Side-chain swaps in a minibinder for tetrahydromethanopterin S-methyltransferase subunit A

The target was tetrahydromethanopterin S-methyltransferase subunit A from Nitrososphaerota.

Target sequence: MANITFIKKLENIAGRLCEILIPIKDEYFIGKGKTVAICTLSSMDLLQTIARTEGVMNRILIVGRLLSENKGIDTLIKFTLKHPELRYIVVCGNDVKGHQSGQALLSLYRNGVSRDSKIIGATGPQPFLTHLHADIESFRKQITIYDLIKCGELETVKATLSSFGH

Starting binder: NNNSDDDEDAAAAGFMSDEEREKRKKILRTKIQQSEDLYRYVRRVKREAKEDEERDEEIIQTLDFYERILEEAIAKYKRRLKRYEN

Predicted structure:
């Protein structure tokens, strides 16, 4: 009788443990390099695949996602200016139609912003940045962006990284 | 446990927006609370099992195992939460 009562308690605990242990994936990973950031846009699977790849993680500063055409890009600018050794941003993965954050980032890099801080040529719904124009220009001068949008393949990302090491 | 991860947690939450960061923090806080609640319950059940006249060492060993799992999960979730609190 006592063992049956404890066995039922153990079953309850095991069920609650299973719920608690359902994985929550991290949203970004820090590497050992200094000069490259990888932005996988909306692609969580590519992010996790890169994070498990020691050869890539040894080369890059950070891999993360970019989910908005405004706040995400503002945060990327802030991060980049805080890391003056960062030189390259590889943009890859899936660019979600409702935000087009990758298209906005590429447009910022190519065209800059208007007087009212709108990203020129961006097609997303709210492509307005909050940084000073001087900081936006410093960002644009500091980095080179490589456009691999719609690439979900680790080997293409690795090949692009290899081209930086000449 | 990983000193490299701790150092990089101090650098920032990467380039996540404030809204994305707060969503992540809320999920992790919920996991921590659930884990701590279950941990306290497991410890109570283990105390009851040790005081039972029909003491069953297999049940106690299983509860010890669950305690270790929960201790590790709590520590892991707290480290992950710290990555987002800059």
């Amino acid at each position: 009788m006592a063992n049956i009562t404890f066995i039922k308690k153990l079953e309850n605990i095991a069920g609650r443990l299973c719920e608690i242990l359902i994985p929550i994936k991290d949203e970004y990973f820090i590497g050992k390099g200094k000069t490259v950031a990888i932005c996988t846009l909306s692609s969580m699977d590519l992010l996790q695949t890169i994070a498990r790849t020691e050869g890539v993680m040894n080369r890059i500063l950070i891999v993360g996602r970019l989910l908005s055409e405004n706040k995400g890009i503002d945060t990327l600018i802030k991060f980049t200016l805080k890391h003056p050794e960062l030189r390259y941003i590889v943009v890859c993965g899936n660019d979600v139609k409702g935000h087009q954050s990758g298209q906005a980032l590429l447009s910022l890099y190519r065209n800059g912003v208007s007087r009212d801080s709108k990203i020129i040529g961006a097609t997303g719904p709210q492509p307005f940045l909050t940084h000073l124009h001087a900081d936006i220009e410093s960002f644009r001068k500091q980095i080179t962006i490589y456009d691999l949008i719609k690439c979900g393949e680790l080997e293409t990302v690795k090949a692009t990284l290899s081209s930086f090491g000449h | 446990n990983n000193n490299s991860d701790d150092d990089e947690d101090a650098a920032a939450a990467g380039f996540m927006s404030d809204e994305e960061r707060e969503k992540r923090k809320k999920i992790l806080r919920t996991k921590i609370q659930q884990s701590e609640d279950l941990y306290r319950y497991v410890r109570r059940v283990k105390r009851e099992a040790k005081e039972d006249e029909e003491r069953d060492e297999e049940i106690i060993q299983t509860l010890d195992f669950y305690e270790r799992i929960l201790e590790e999960a709590i520590a892991k979730y707290k480290r992950r939460l710290k990555r987002y609190e800059n």

All structures were modeled, and every binding effect drawn from them is a prediction, not a measurement.

1. The starting binder, serving as the reference, received Q34->I and D56->E. Q34 in helix 2 had rested against target I20, and loop residue D56 had hydrogen-bonded to target N3. Computed binding went down. Both new residues kept those partners, but the binder shifted and its R24 lost a salt bridge to target E27, which may explain the cost.

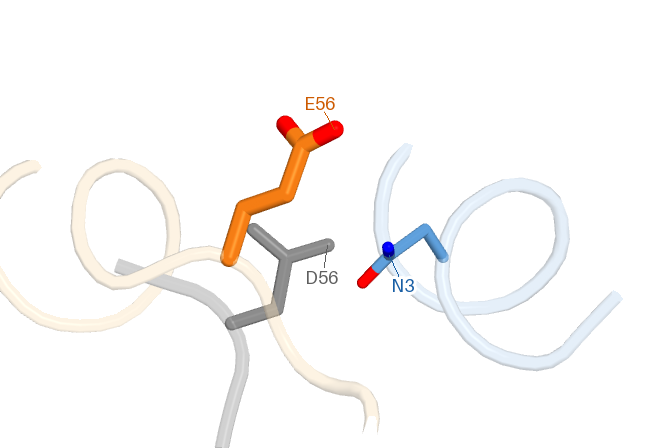
D56->E beside target N3, with the old binder laid onto the new pose; the old side chain is gray, the new one orange and target residues blue. Only one of the repeated predictions is pictured each time, with dashes for its possible hydrogen bonds; the text follows the consensus of the predictions, so the two can differ.

2. This mutant combined F15->Y, E20->Q, Y41->E and Y66->F. Loop residue F15 had occupied a hydrophobic patch around target C39, I62 and L76. In helix 2, E20 had touched target L67 and Y41 target I13, while Y66 in helix 3 had covered target L10, I13 and L17. The mutant ranked higher and became the reference. In a shifted pose, Y15 lay against target F29, K32 and M57 and formed a backbone-to-backbone hydrogen bond with target I30. Q20 hydrogen-bonded to target D26 and Y28, E41 formed a salt bridge with target R16, and F66 added target A14. The new polar pairings probably helped, though no single swap could be credited.

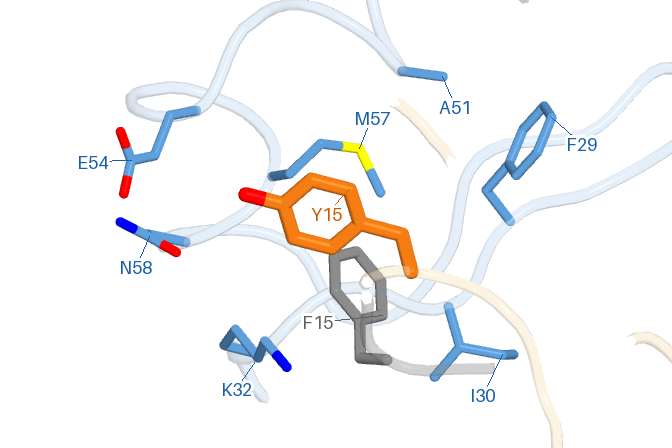
F15->Y near target F29, I30, K32 and M57, with the old binder laid onto the new pose.

3. L28->G, Q34->A, A49->G and F66->M altered helical residues that had touched, respectively, target I24, I20, F6 and the surface from L10 to L17. The calculation disfavored the set. The three shortened residues lost most or all of their contact, M66 reached only target I13 and L17, and Y15 slid to the patch around target C39. Thinner packing and the helix-loosening tendency of glycine were plausible causes.

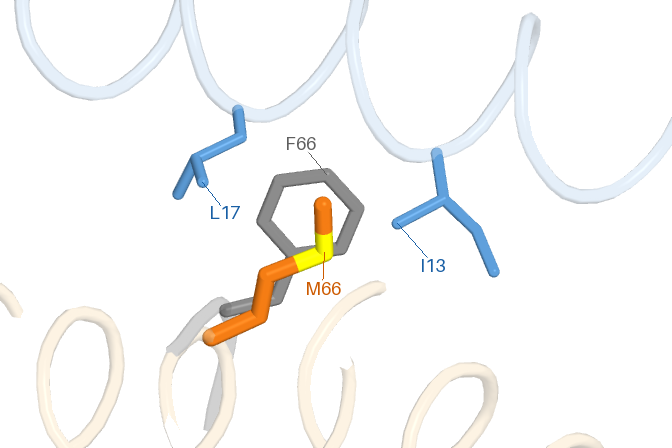
F66->M beside target I13 and L17, with the old binder laid onto the new pose.

4. A12->I in helix 1 was paired with V42->A in helix 2. A12 had touched target F29, and V42 target I13. The mutant was a better predicted binder and replaced the reference. I12 spanned target F29 and A51, whereas A42 only grazed target I13. The added hydrophobic contact at position 12 may have outweighed the loss at 42.

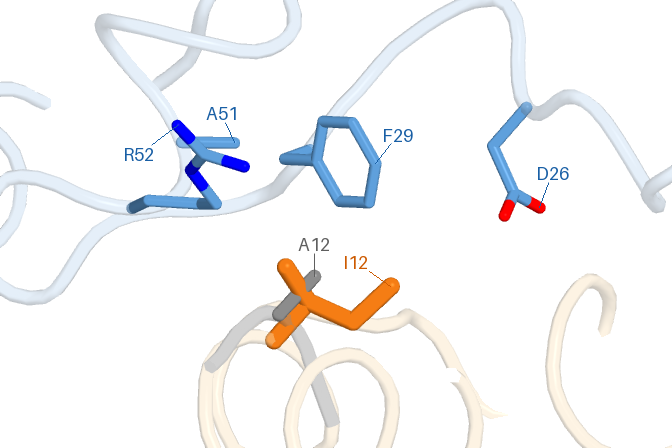
A12->I among target D26, F29, A51 and R52.

5. Y15->M and V45->E replaced the loop tyrosine lying on target F29, K32 and M57 and a helix 2 valine touching target F6 and K9. Computed binding fell sharply. E45 made a salt bridge with target K9, but M15 moved to target I62 without the backbone bond to I30, and binder I12 and M16 left target F29. The new charge pair apparently could not offset the displaced loop.

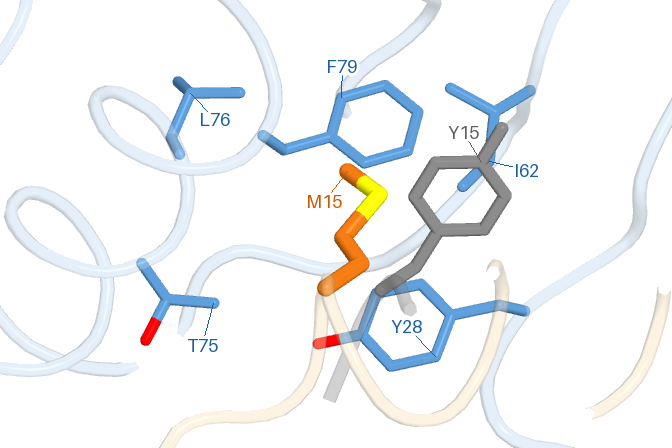
Y15->M near target I62, L76 and F79, with the old binder laid onto the new pose.

6. The swaps were E8->D, G14->D, E41->Q and F66->N. E8 in helix 1 and E41 had formed salt bridges with target R52 and R16, respectively. The loop backbone at G14 had bonded to target K32, and F66 had covered target L10, I13 and A14. The mutant ranked far lower. D8 and D14 made no lasting contact, Q41 hydrogen-bonded to target N12 and R16, N66 kept only target I13, and Y15 left target F29. Lost charge pairs, a disturbed loop and an amide on a hydrophobic surface could each have contributed.

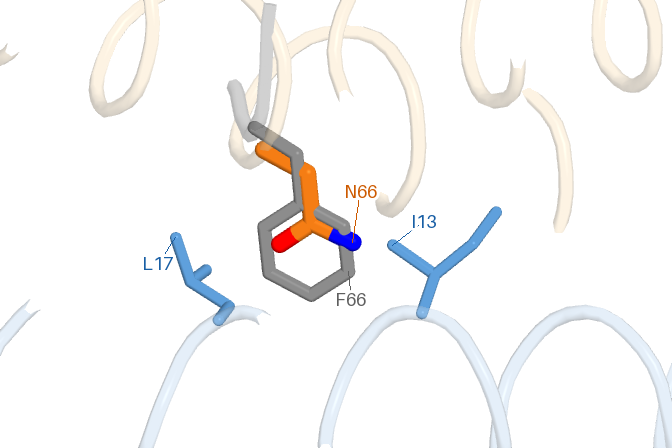
F66->N beside target I13 and L17, with the old binder laid onto the new pose.

7. Helix 2 received K31->F and S35->L. K31 had hydrogen-bonded to the backbone of target I20 and I22, while S35 had only brushed I20. This was a much poorer predicted binder, and it could not be placed reliably on the target. Phenylalanine cannot donate lysine's side-chain hydrogen bonds, which suggested one cause; crowding by L35 was another possibility.

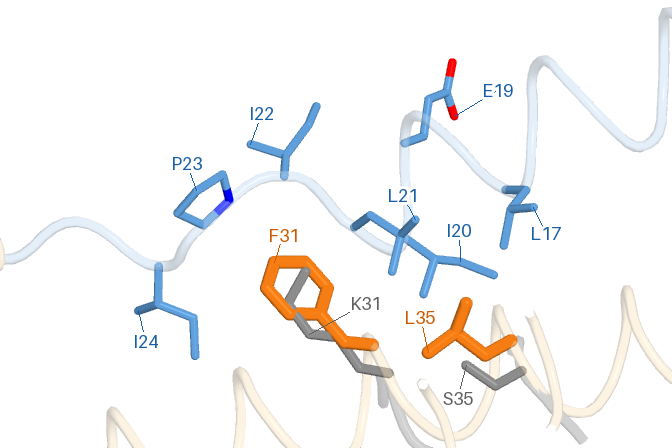
K31->F and S35->L near target I20, I22 and I24, with the mutant laid onto the reference pose.

8. E19->L changed a helix 2 residue that had scarcely reached target Y28. The swap was disfavored by the calculation. L19 found no stable partner, and the contacts did not explain the decline.

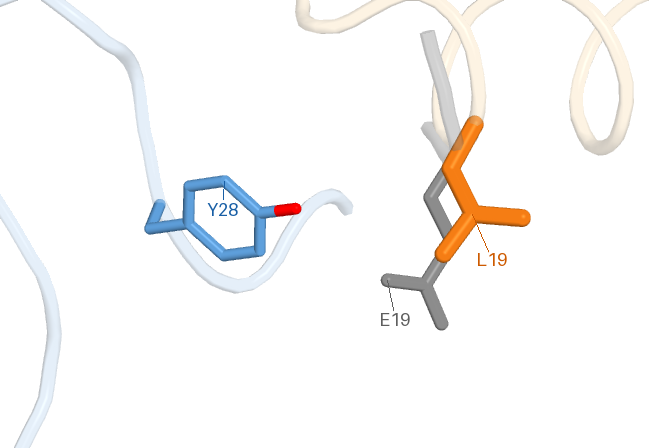
E19->L near target Y28.

9. E8->W, K31->E, A42->M and I69->V came together. E8 had paired with target R52, K31 had bonded to the target backbone, A42 had grazed target I13, and I69 in helix 3 had touched target L17. Computed binding dropped steeply, with no trustworthy pose from which to read contacts. Glutamate at 31 would be a poor partner for backbone carbonyls, although the other swaps may have shared the blame.

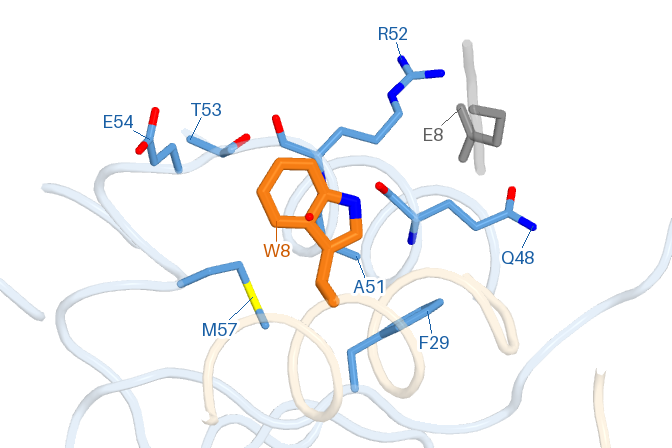
E8->W near target F29, A51 and R52, with the mutant laid onto the reference pose.

10. D52->N removed the charge from a loop residue resting on target F6. The ranking was essentially unchanged, and the reference was kept. N52 touched the same ring, suggesting that this contact did not depend on charge.

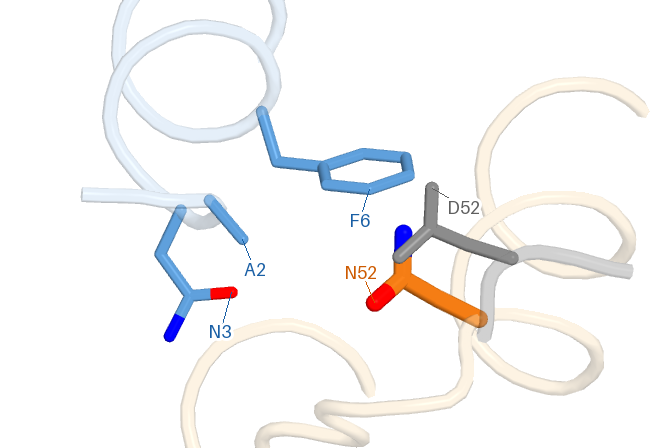
D52->N beside target A2, N3 and F6.

11. This mutant carried S17->V, K31->N, L38->Y and Y77->V. Loop residue S17 had hydrogen-bonded to target Y28, and L38 in helix 2 had lain against target I13, R16 and L17. Both K31 and Y77, in helix 3, had bonded to the backbone of target I20. The calculation strongly disfavored the combination and gave no dependable placement. Removing or shortening hydrogen-bond donors may have been responsible, as may the bulkier ring at 38.

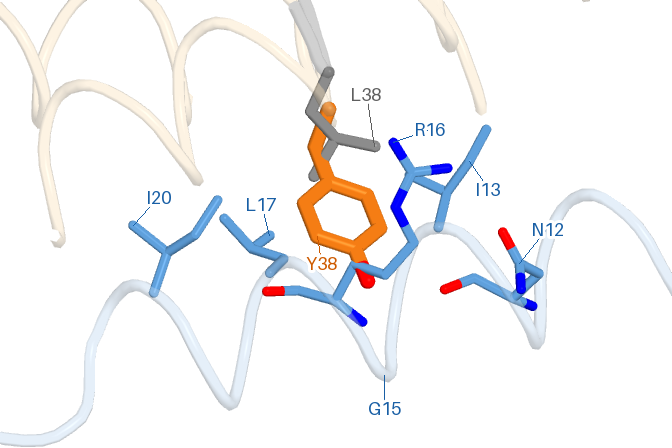
L38->Y near target I13, R16, L17 and I20, with the mutant laid onto the reference pose.

12. Y15->K and Y77->F replaced the tyrosine on target F29, K32 and M57 and the one bonded to target I20. The mutant ranked lower. K15 preserved the backbone bond to target I30 but lost the ring's packing, and F77 touched target I20 without a hydrogen bond. Either loss could have accounted for the result.

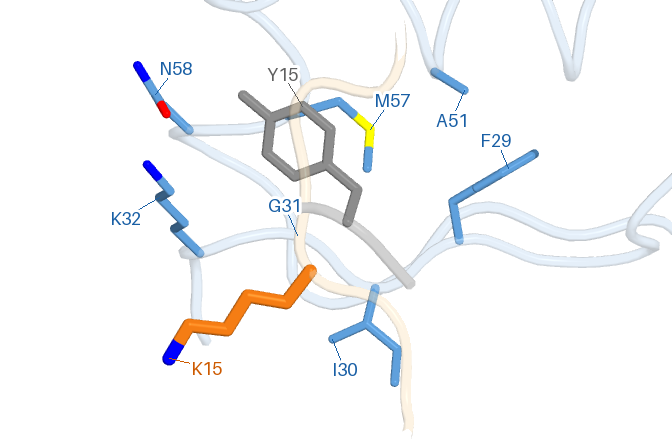
Y15->K near target F29, I30, K32 and M57.

13. A49->I enlarged a helix 2 residue in contact with target F6. Computed binding stayed about level, and the swap was not carried forward. I49 still met target F6 while binder V45 lost it, so the extra bulk seemed mainly to redistribute packing.

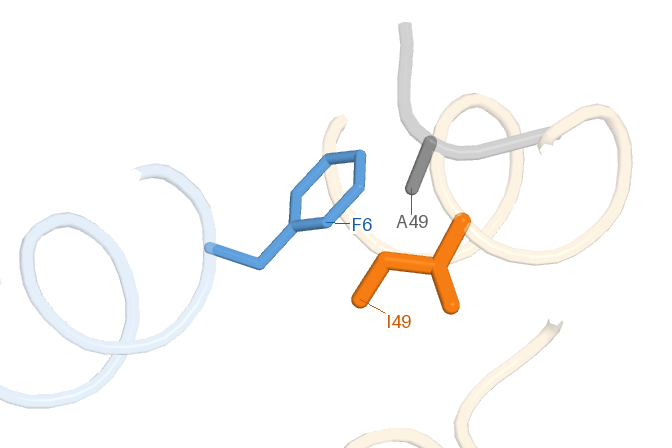
A49->I beside target F6.

14. M16->L altered a loop residue lying against target F29. The calculation favored this mutant, which became the reference. L16 kept that contact, Q20 regained a hydrogen bond to target D26 that had lapsed in mutant 4, and E8 lost its salt bridge to target R52. The less flexible leucine may have steadied the loop, though the contacts alone gave no clear reason.

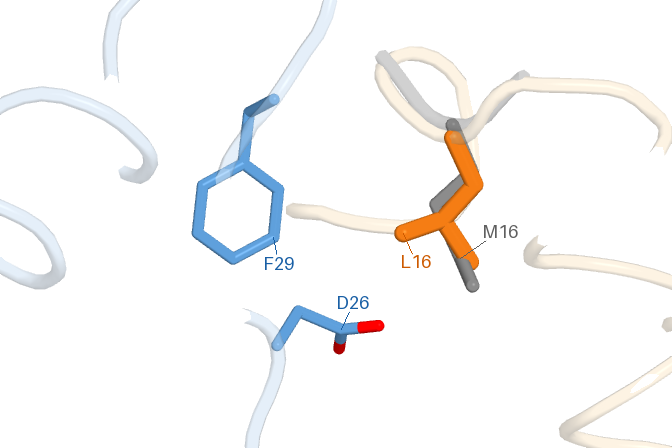
M16->L beside target D26 and F29.

15. Y15->F was combined with E19->D. Y15 had lain on target F29, I30, K32 and M57, and binder E19 had just reached target Y28. The result was a poorer predicted binder. F15 returned to the hydrophobic patch around target C39, D19 paired with target K71, and binder I12 and L16 left target F29. The tyrosine hydroxyl may have discouraged burial in that patch, but the new salt bridge could also have driven the shift.

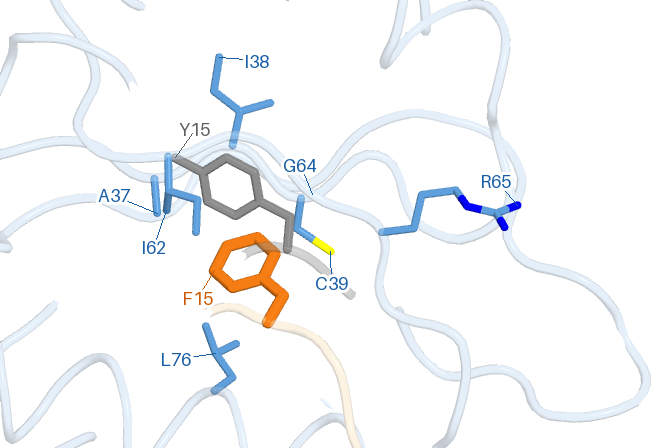
Y15->F near target C39, I62, G64 and L76, with the old binder laid onto the new pose.

Mutant 14 was the best design overall, ranking far above the start with a confidently predicted interface. It carried A12->I, F15->Y, M16->L, E20->Q, Y41->E, V42->A and Y66->F.

Final binder: NNNSDDDEDAAIAGYLSDEQREKRKKILRTKIQQSEDLYREARRVKREAKEDEERDEEIIQTLDFFERILEEAIAKYKRRLKRYEN

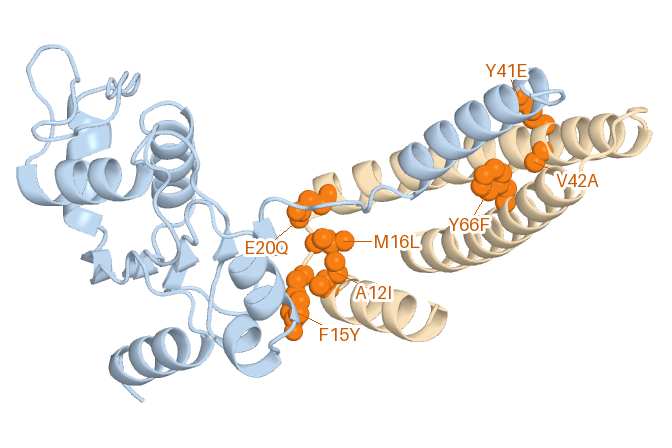
The final complex, with the target pale blue, the binder pale orange and side chains that differ from the start as orange spheres.

The predictions favored a binder that held both the target strand from Y28 to I30 and the helical surface from F6 to I20. At the strand, they preferred branched hydrophobic residues at binder positions 12 and 16 and tyrosine at 15, all gathered around target F29, with S17 and Q20 supplying hydrogen bonds. Along the helical surface, the best model used nonpolar side chains at binder positions 38, 45, 59, 63, 66, 69 and 70, flanked by glutamates at 41 and 48 facing target R16 and K9. Binder K31 and Y77 donated hydrogen bonds to the target backbone around I20.

Every mutant that replaced K31, Y15 or F66 ranked lower, and those lacking K31 had no reliable pose, although none of these residues was replaced alone. The predictions thus argued against removing those donors, thinning the hydrophobic face broadly or drawing the loop away from target F29, while tolerating isoleucine at binder position 49 and asparagine at 52.